# Fitting a helical minibinder to a charged patch on a phosphatase

A protein surface rich in lysine, glutamate and aspartate is comfortable in water. A binder that covers it has to compensate those charges for the water they lose, while making the most of whatever nonpolar surface lies between them. That was the problem at this site on D,D-heptose 1,7-bisphosphate phosphatase from Bacteroidota, where a helix and its neighboring loops mixed both kinds of charge with a few hydrophobic side chains.

Target sequence: MKVVFLDRDGVINIERGEYTFRVEDFKIVDGLFDALQHLQEKGFRFIVITNQGGISKQIYNHSDVISVHSYMYEQFKAAGIDLLDVYYCPHHAFREKCICRKPDSLMLEKAIAKYDVDQSRSYFVGDSRRDVLAAEKAGVKGVKVTANDSLMNYLQQII

The starting design was a 65-residue minibinder that met the target with two helices.

Starting sequence: QYSFFEIVERFFDSLHEEAVYISNKADEDGIGDDEDVDKLINALLRLVRNGYRAFLRWHRRRRRA

Co-folded model of the target and the binder:
Amino acid sequence: MKVVFLDRDGVINIERGEYTFRVEDFKIVDGLFDALQHLQEKGFRFIVITNQGGISKQIYNHSDVISVHSYMYEQFKAAGIDLLDVYYCPHHAFREKCICRKPDSLMLEKAIAKYDVDQSRSYFVGDSRRDVLAAEKAGVKGVKVTANDSLMNYLQQII
Amino acid sequence: QYSFFEIVERFFDSLHEEAVYISNKADEDGIGDDEDVDKLINALLRLVRNGYRAFLRWHRRRRRA
């Protein structure tokens, strides 16, 4: 199975410069679903890997993240995109010691083992250096995008 | 019902959260900067990480056999 791993903020939903933990603030990036439909036709599956350190900072909680991710699943389904799974890390580097927060590759390693992902045919699309570092540690190619850019502009890097 | 993989995954996720909780509690109690406490917490997190990775590698090898 080949997978495009996706960061959430700045790739799926608009990066606002603020924490996004309410459904009304979760705005899909223009061109996202057009790009994912193209990739799905090429045989890619999709898994989300996201740091949600606002939980550690007590700005929002797991229930808020679950609500936003339920909405995200609904939007993917409405667009005909099969979203396999979502992994999130609730920790923050300056508040906790943990083993899952990107650039650590553990969330990717979990998904790779669960779905038997072929890393050599798979990519991680993220807007941050820590996404590329996490991908490299897991043996997956990193595709660094500019936050809020249409993923349509990057399809030539995902073959 | 949860599969064997899901049960073991949940176990390691729970261990990880307990290790983080212990670390946070040490900080709250003002002993998080103690060198021996720090070594203990880092050893606990390393144990969880190594066990989790060994499980993930075993599961993947089993699926490919």

Each variant was made from the best design so far, called the baseline, and compared with it. All structures and binding outcomes here came from computation, and none was measured in an experiment.

## Variant 1: E17N and R49I

Predicted binding of the target deteriorated after E17N and R49I. On the binder's first helix, E17 had formed a hydrogen bond with target H91, whereas the shorter asparagine found no lasting partner. On the second helix, R49 had rested against target I99 and made a salt bridge with target D104. Isoleucine kept the I99 contact and reached target L106, but had no charge to offer D104.

Binder R53 also lost its bridge to D104, and binder V48 came away from I99. This comparison could not divide the blame between the replacements, and neither was kept.

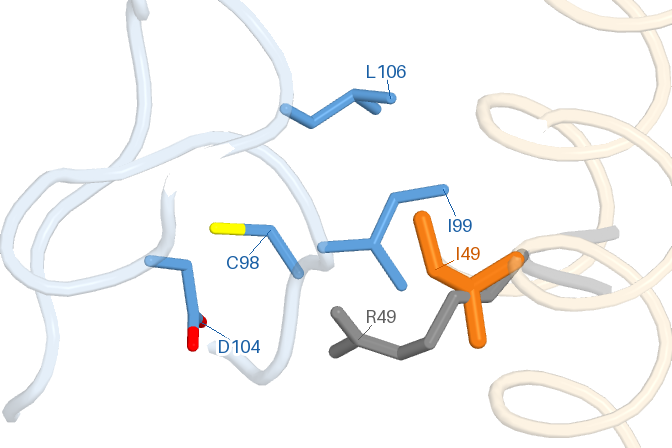
The R49I replacement, with the old side chain in gray, the new one in orange, and target C98, I99, D104 and L106 in blue. Dashes in these pictures mark polar contacts in a single prediction; the description keeps to bonds found in a majority of the models.

## Variant 2: S23A and Y52W

Together, S23A and Y52W were likely a setback for predicted binding. S23, on the first helix, had only grazed target K97. Y52, on the second, had lain against target L106 and K110 and formed a hydrogen bond with that lysine.

The altered binder could not be placed reliably on the target, so its new contacts were unknown. Tryptophan may have been too bulky for the space, but an effect of the alanine could not be excluded. The baseline stood.

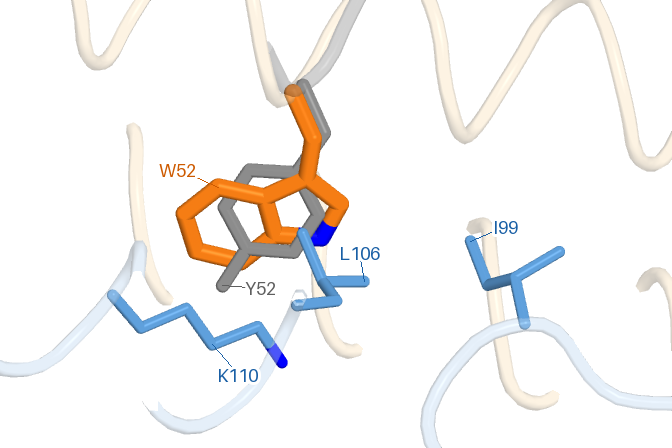
The Y52W replacement beside target I99, L106 and K110.

## Variant 3: F5Y

F5Y was probably a neutral change, according to the prediction. Near the start of the first helix, the phenylalanine ring had leaned on target K114. Tyrosine, the same ring with an added hydroxyl, made only glancing contact with target K110 and K114. Loosening this contact had little apparent cost, which suggested that its exact fit was not critical. F5 stayed.

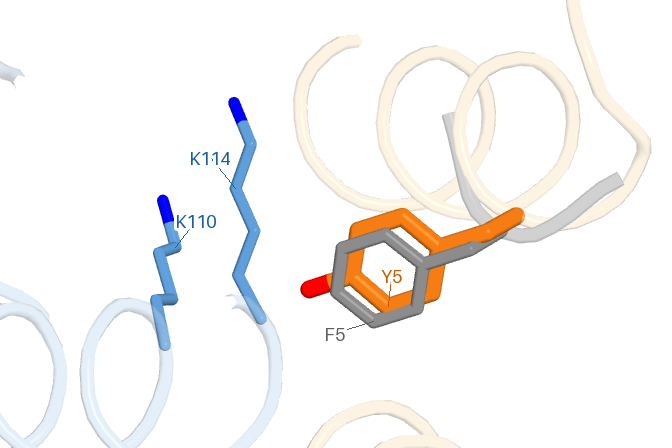
The F5Y replacement with target K110 and K114.

## Variant 4: D13Q

With D13Q, the binder was predicted to grip the target worse. D13, on the first helix, had made a salt bridge with target K110. Glutamine still reached that lysine through a hydrogen bond, while binder E17 lost its bond to target H91.

A neutral amide can accept a hydrogen bond from lysine but cannot balance its positive charge, a plausible reason for the decline. The aspartate was retained.

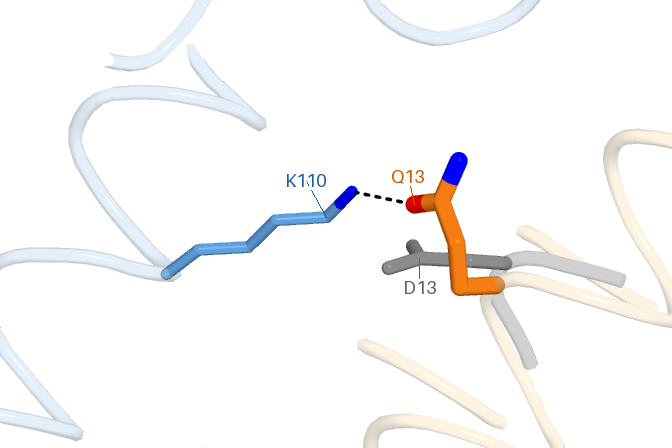
The D13Q replacement next to target K110.

## Variant 5: R49I

Modelled binding remained comparable after R49I alone. Binder position 49 again gave up its salt bridge with target D104, stayed against target I99 and gained target L106. Binder E9 also came into contact with target K110.

The added nonpolar contact may have offset the lost charge pair. The result also pointed to E17N, alone or in combination with R49I, as the source of the loss in variant 1. R49I was not adopted.

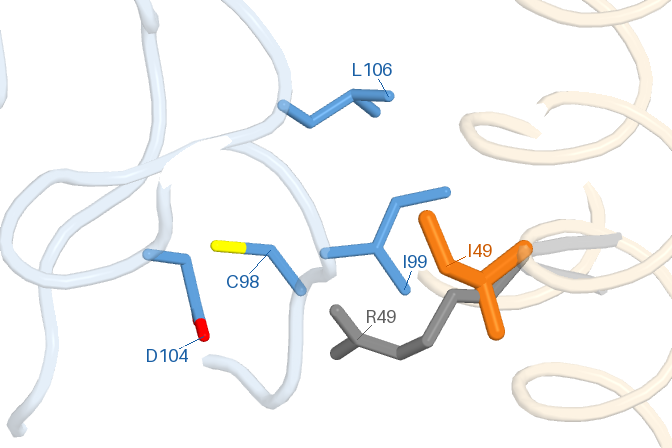
The R49I replacement among target C98, I99, D104 and L106.

## Variant 6: R64W

R64W was likely a wash for computed binding. At the far end of the second helix, R64 had formed a salt bridge with target D116, which tryptophan merely brushed. Salt bridges near a flexible chain end often contribute little, and binder R60 already supplied a partner for D116. Either could explain the tolerance. The starting design remained the baseline.

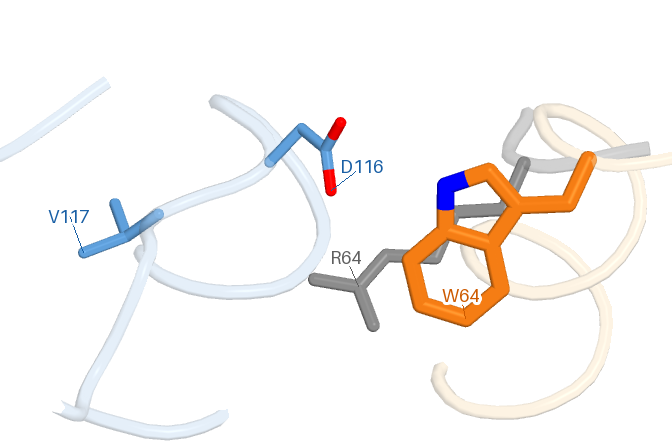
The R64W replacement near target D116 and V117.

## Variant 7: L56F

The prediction marked L56F as probably a better binder. On the second helix, leucine had sat against E109, K110 and A113 of the target's helix, and phenylalanine met the same residues. Its broader ring may have covered them more fully, since glutamate and lysine carry nonpolar methylene groups beneath their charged tips.

The surroundings shifted too. Binder F5 reached target A113, binder E6 formed a salt bridge with target K114, and binder Y52 met target I99. Meanwhile, binder R53 lost its bridge to target D104 and its packing against target E109, and binder R63 lost a hydrogen bond to the backbone of K114. The benefit may therefore have come partly from a resettled interface. L56F entered the baseline.

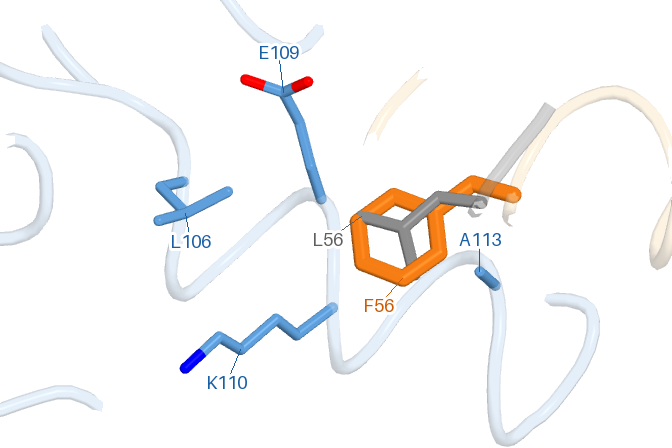
The L56F replacement with target L106, E109, K110 and A113.

## Variant 8: D27K

With D27K, the binder's expected grip on the target was about the same. D27, on the first helix, had no consistent partner across the interface. The longer lysine reached the backbone of target R95 and formed a hydrogen bond. Such a bond competes with water and restrains a flexible side chain, so its net value may have been small. D27K was left out.

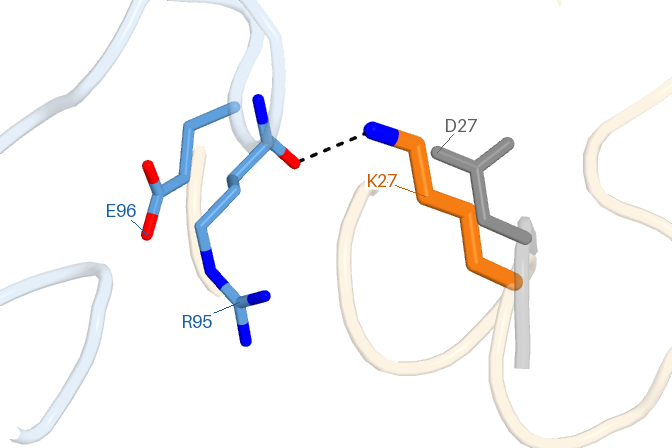
The D27K replacement near target R95 and E96.

## Variant 9: D13Q

Predicted binding deteriorated sharply after D13Q was made in the baseline carrying F56. As before, the binder's salt bridge to target K110 became a hydrogen bond. This time, binder Y52 also lost its recently gained contact with target I99.

The same replacement had now hurt in two backgrounds, strengthening the case for a negative charge here. With binder Y52 and F56 lying against K110, that lysine may have been partly shielded from water and especially dependent on a countercharge. D13 stayed.

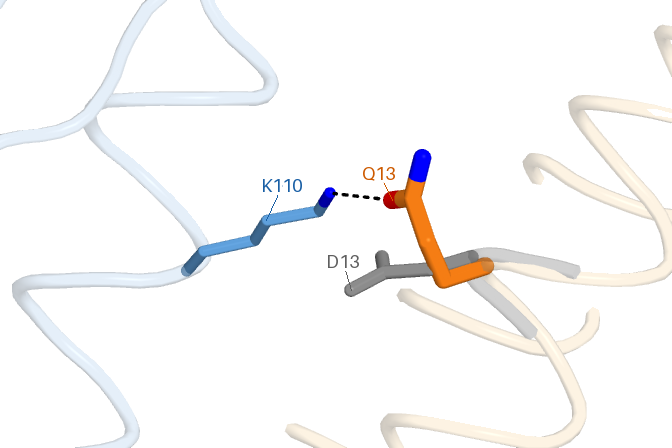
The D13Q replacement and target K110.

## Variant 10: L44A

L44A was likely an improvement in predicted binding. Neither leucine nor alanine at this position on the second helix made persistent contact with the target. The only change in contacts was that binder Y52 lost its hydrogen bond to target K110, which did not explain the gain.

Alanine suits helices, and a smaller side chain might have let the binder's helices settle differently, but that was conjecture. L44A joined L56F in the baseline.

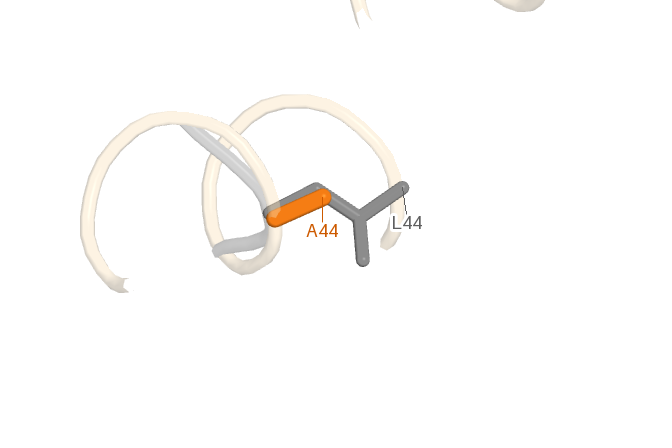
The L44A replacement, with no target residue near enough to be shown.

## Variant 11: R49K and Y52F

R49K with Y52F probably made a worse binder, as modelled. Both were conservative replacements on the second helix. Lysine preserved arginine's contact with target I99 and its salt bridge with target D104. Phenylalanine, like tyrosine, lay against target I99, L106 and K110.

With the partners unchanged, the contacts revealed neither the cause nor which replacement was responsible. Both were dropped.

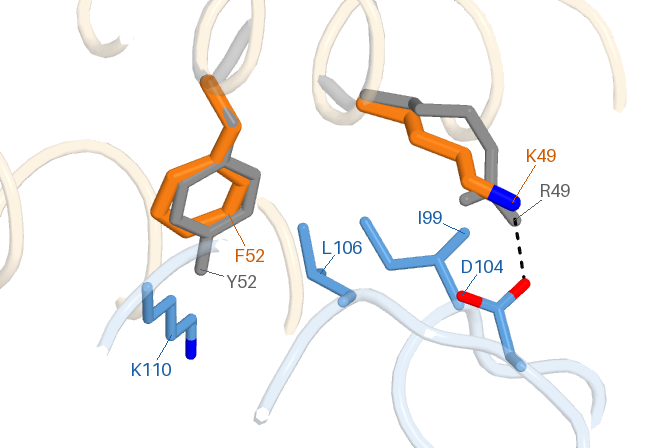
The Y52F and R49K replacements with target I99, D104, L106 and K110.

## Variant 12: D13E and L45I

With D13E and L45I, the binder was predicted to grip the target far worse. In the baseline, D13 paired with target K110, while L45 on the second helix rested on target K97 and I99. No trustworthy arrangement of the new complex emerged, leaving any explanation tentative.

Glutamate kept the charge but added a methylene group, which may have misplaced it. Isoleucine branches closer to the backbone than leucine and may have fitted the helix or the target loop less well. Neither was tested alone, and neither was carried forward.

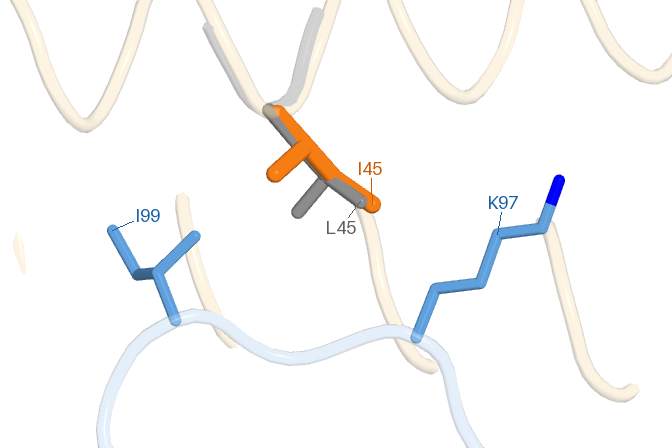
The L45I replacement beside target K97 and I99.

## Variant 13: R49K

Computed binding deteriorated after R49K on its own. The lysine again touched target I99 and bridged to target D104, so the contacts offered no explanation. Still, this replacement could have accounted for the decline in variant 11.

Arginine's flat, broad tip may have suited the spot better than lysine's compact charge. Yet isoleucine had been tolerated in an earlier baseline, so arginine was not indispensable. Perhaps lysine offered neither arginine's geometry nor isoleucine's nonpolar contact with target L106. R49 was retained.

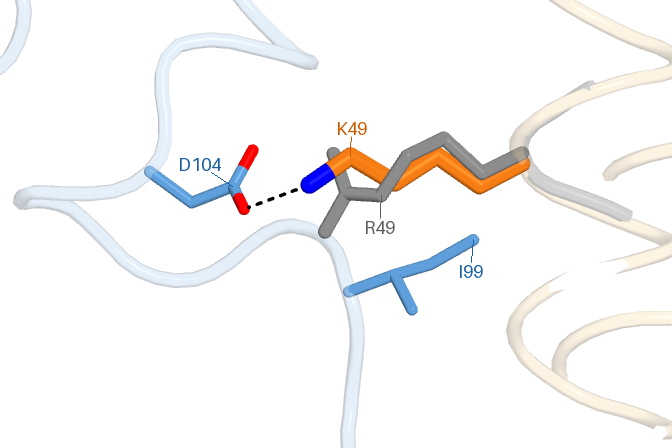
The R49K replacement with target I99 and D104.

## Variant 14: E17P and R60L

E17P with R60L was likely a large setback for predicted binding. Proline removed the hydrogen bond from binder position 17 to target H91. Late in the second helix, R60 had touched target A113, bridged to D116, and formed hydrogen bonds with Q119 and the backbone of V117. Leucine kept only A113, although binder R64 took over the bonds to V117 and Q119.

On the first helix, E6 lost its bridge to target K114, and H16 lost both its contact with target C98 and its bond to the backbone of target I99. Proline lacks the backbone hydrogen that a helix relies on, so distortion beside H16 was plausible, though R60L may also have contributed. The baseline was unchanged.

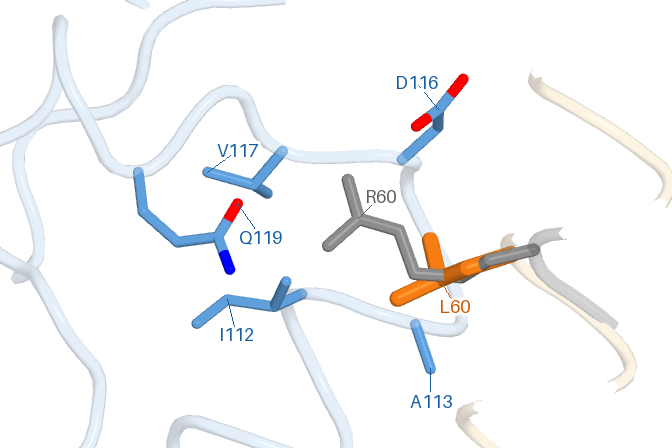
The R60L replacement among target I112, A113, D116, V117 and Q119.

## Variant 15: L45F and L47Q

The prediction for L45F with L47Q was probably a better binder. On the second helix, F45 kept leucine's contacts with target K97 and I99 and added C98 between them. Binder position 47 had no regular contact with the target as either leucine or glutamine.

Fuller coverage of the target loop by an aromatic ring was an appealing explanation. However, the polar glutamine might have helped through the binder's own structure, and no variant separated the two. Both entered the baseline.

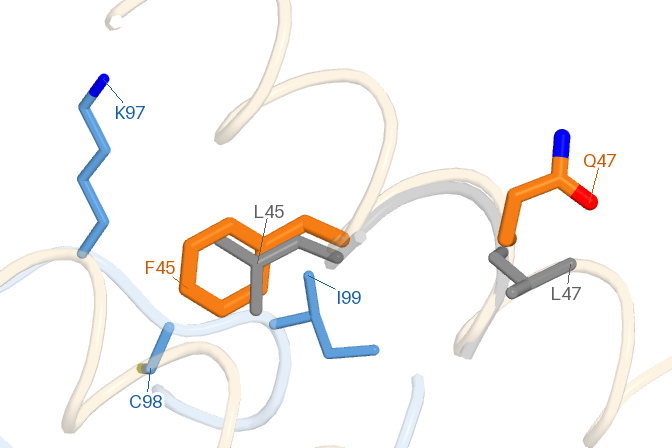
The L45F and L47Q replacements with target K97, C98 and I99.

## Variant 16: Y52F

With Y52F, the binder was expected to grip the target about the same. Phenylalanine stayed against target L106 and K110 but no longer reached target I99. Tyrosine's hydrogen bond to K110 had already disappeared in variant 10, so the ring probably supplied most of what this position offered. That agreed with R49K being the costly part of variant 11. Y52 was kept.

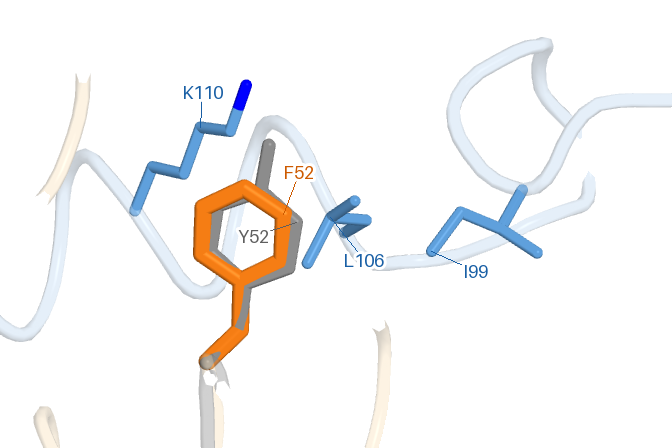
The Y52F replacement beside target I99, L106 and K110.

## What this target wants from a binder

The best design was variant 15, carrying L44A, L45F, L47Q and L56F. Its predicted binding was far better than that of the starting design, and its interface was modelled with confidence.

Final sequence: QYSFFEIVERFFDSLHEEAVYISNKADEDGIGDDEDVDKLINAAFRQVRNGYRAFFRWHRRRRRA

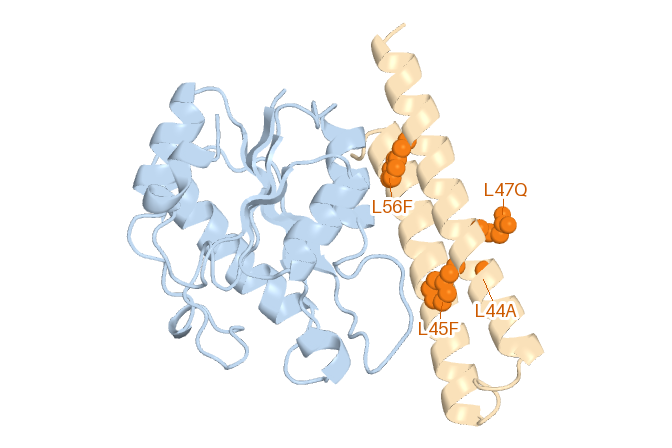
The whole final complex, with the target in pale blue, the binder in pale orange, and side chains that differ from the start as orange spheres.

The predictions favored aromatic rings along the binder's second helix. F56 covered target E109, K110 and A113, and either tyrosine or phenylalanine served at position 52 against target L106 and K110. F45 spanned the target loop from K97 to I99, though its benefit was seen only alongside Q47. Away from the target, alanine was preferred to leucine at position 44, for reasons that remained unclear.

Among polar positions, the clearest preference was for binder D13 opposite target K110. The predictions also supported keeping binder E17 opposite target H91, and arginine at position 49 near target D104, where isoleucine was tolerated. Binder H16, V20, D38 and N42 lined the target loop in the final model but were never varied, while R60 held the region around target D116.

The replacements to avoid, by these predictions, were glutamine at position 13 and lysine at position 49. The pairs S23A with Y52W, D13E with L45I, and E17P with R60L were also disfavored, although their individual effects were unresolved. The replacements tried at binder positions 5, 27 and 64 mattered little. Overall, the modelled target favored phenyl-sized rings over its nonpolar patches and an aspartate facing its K110.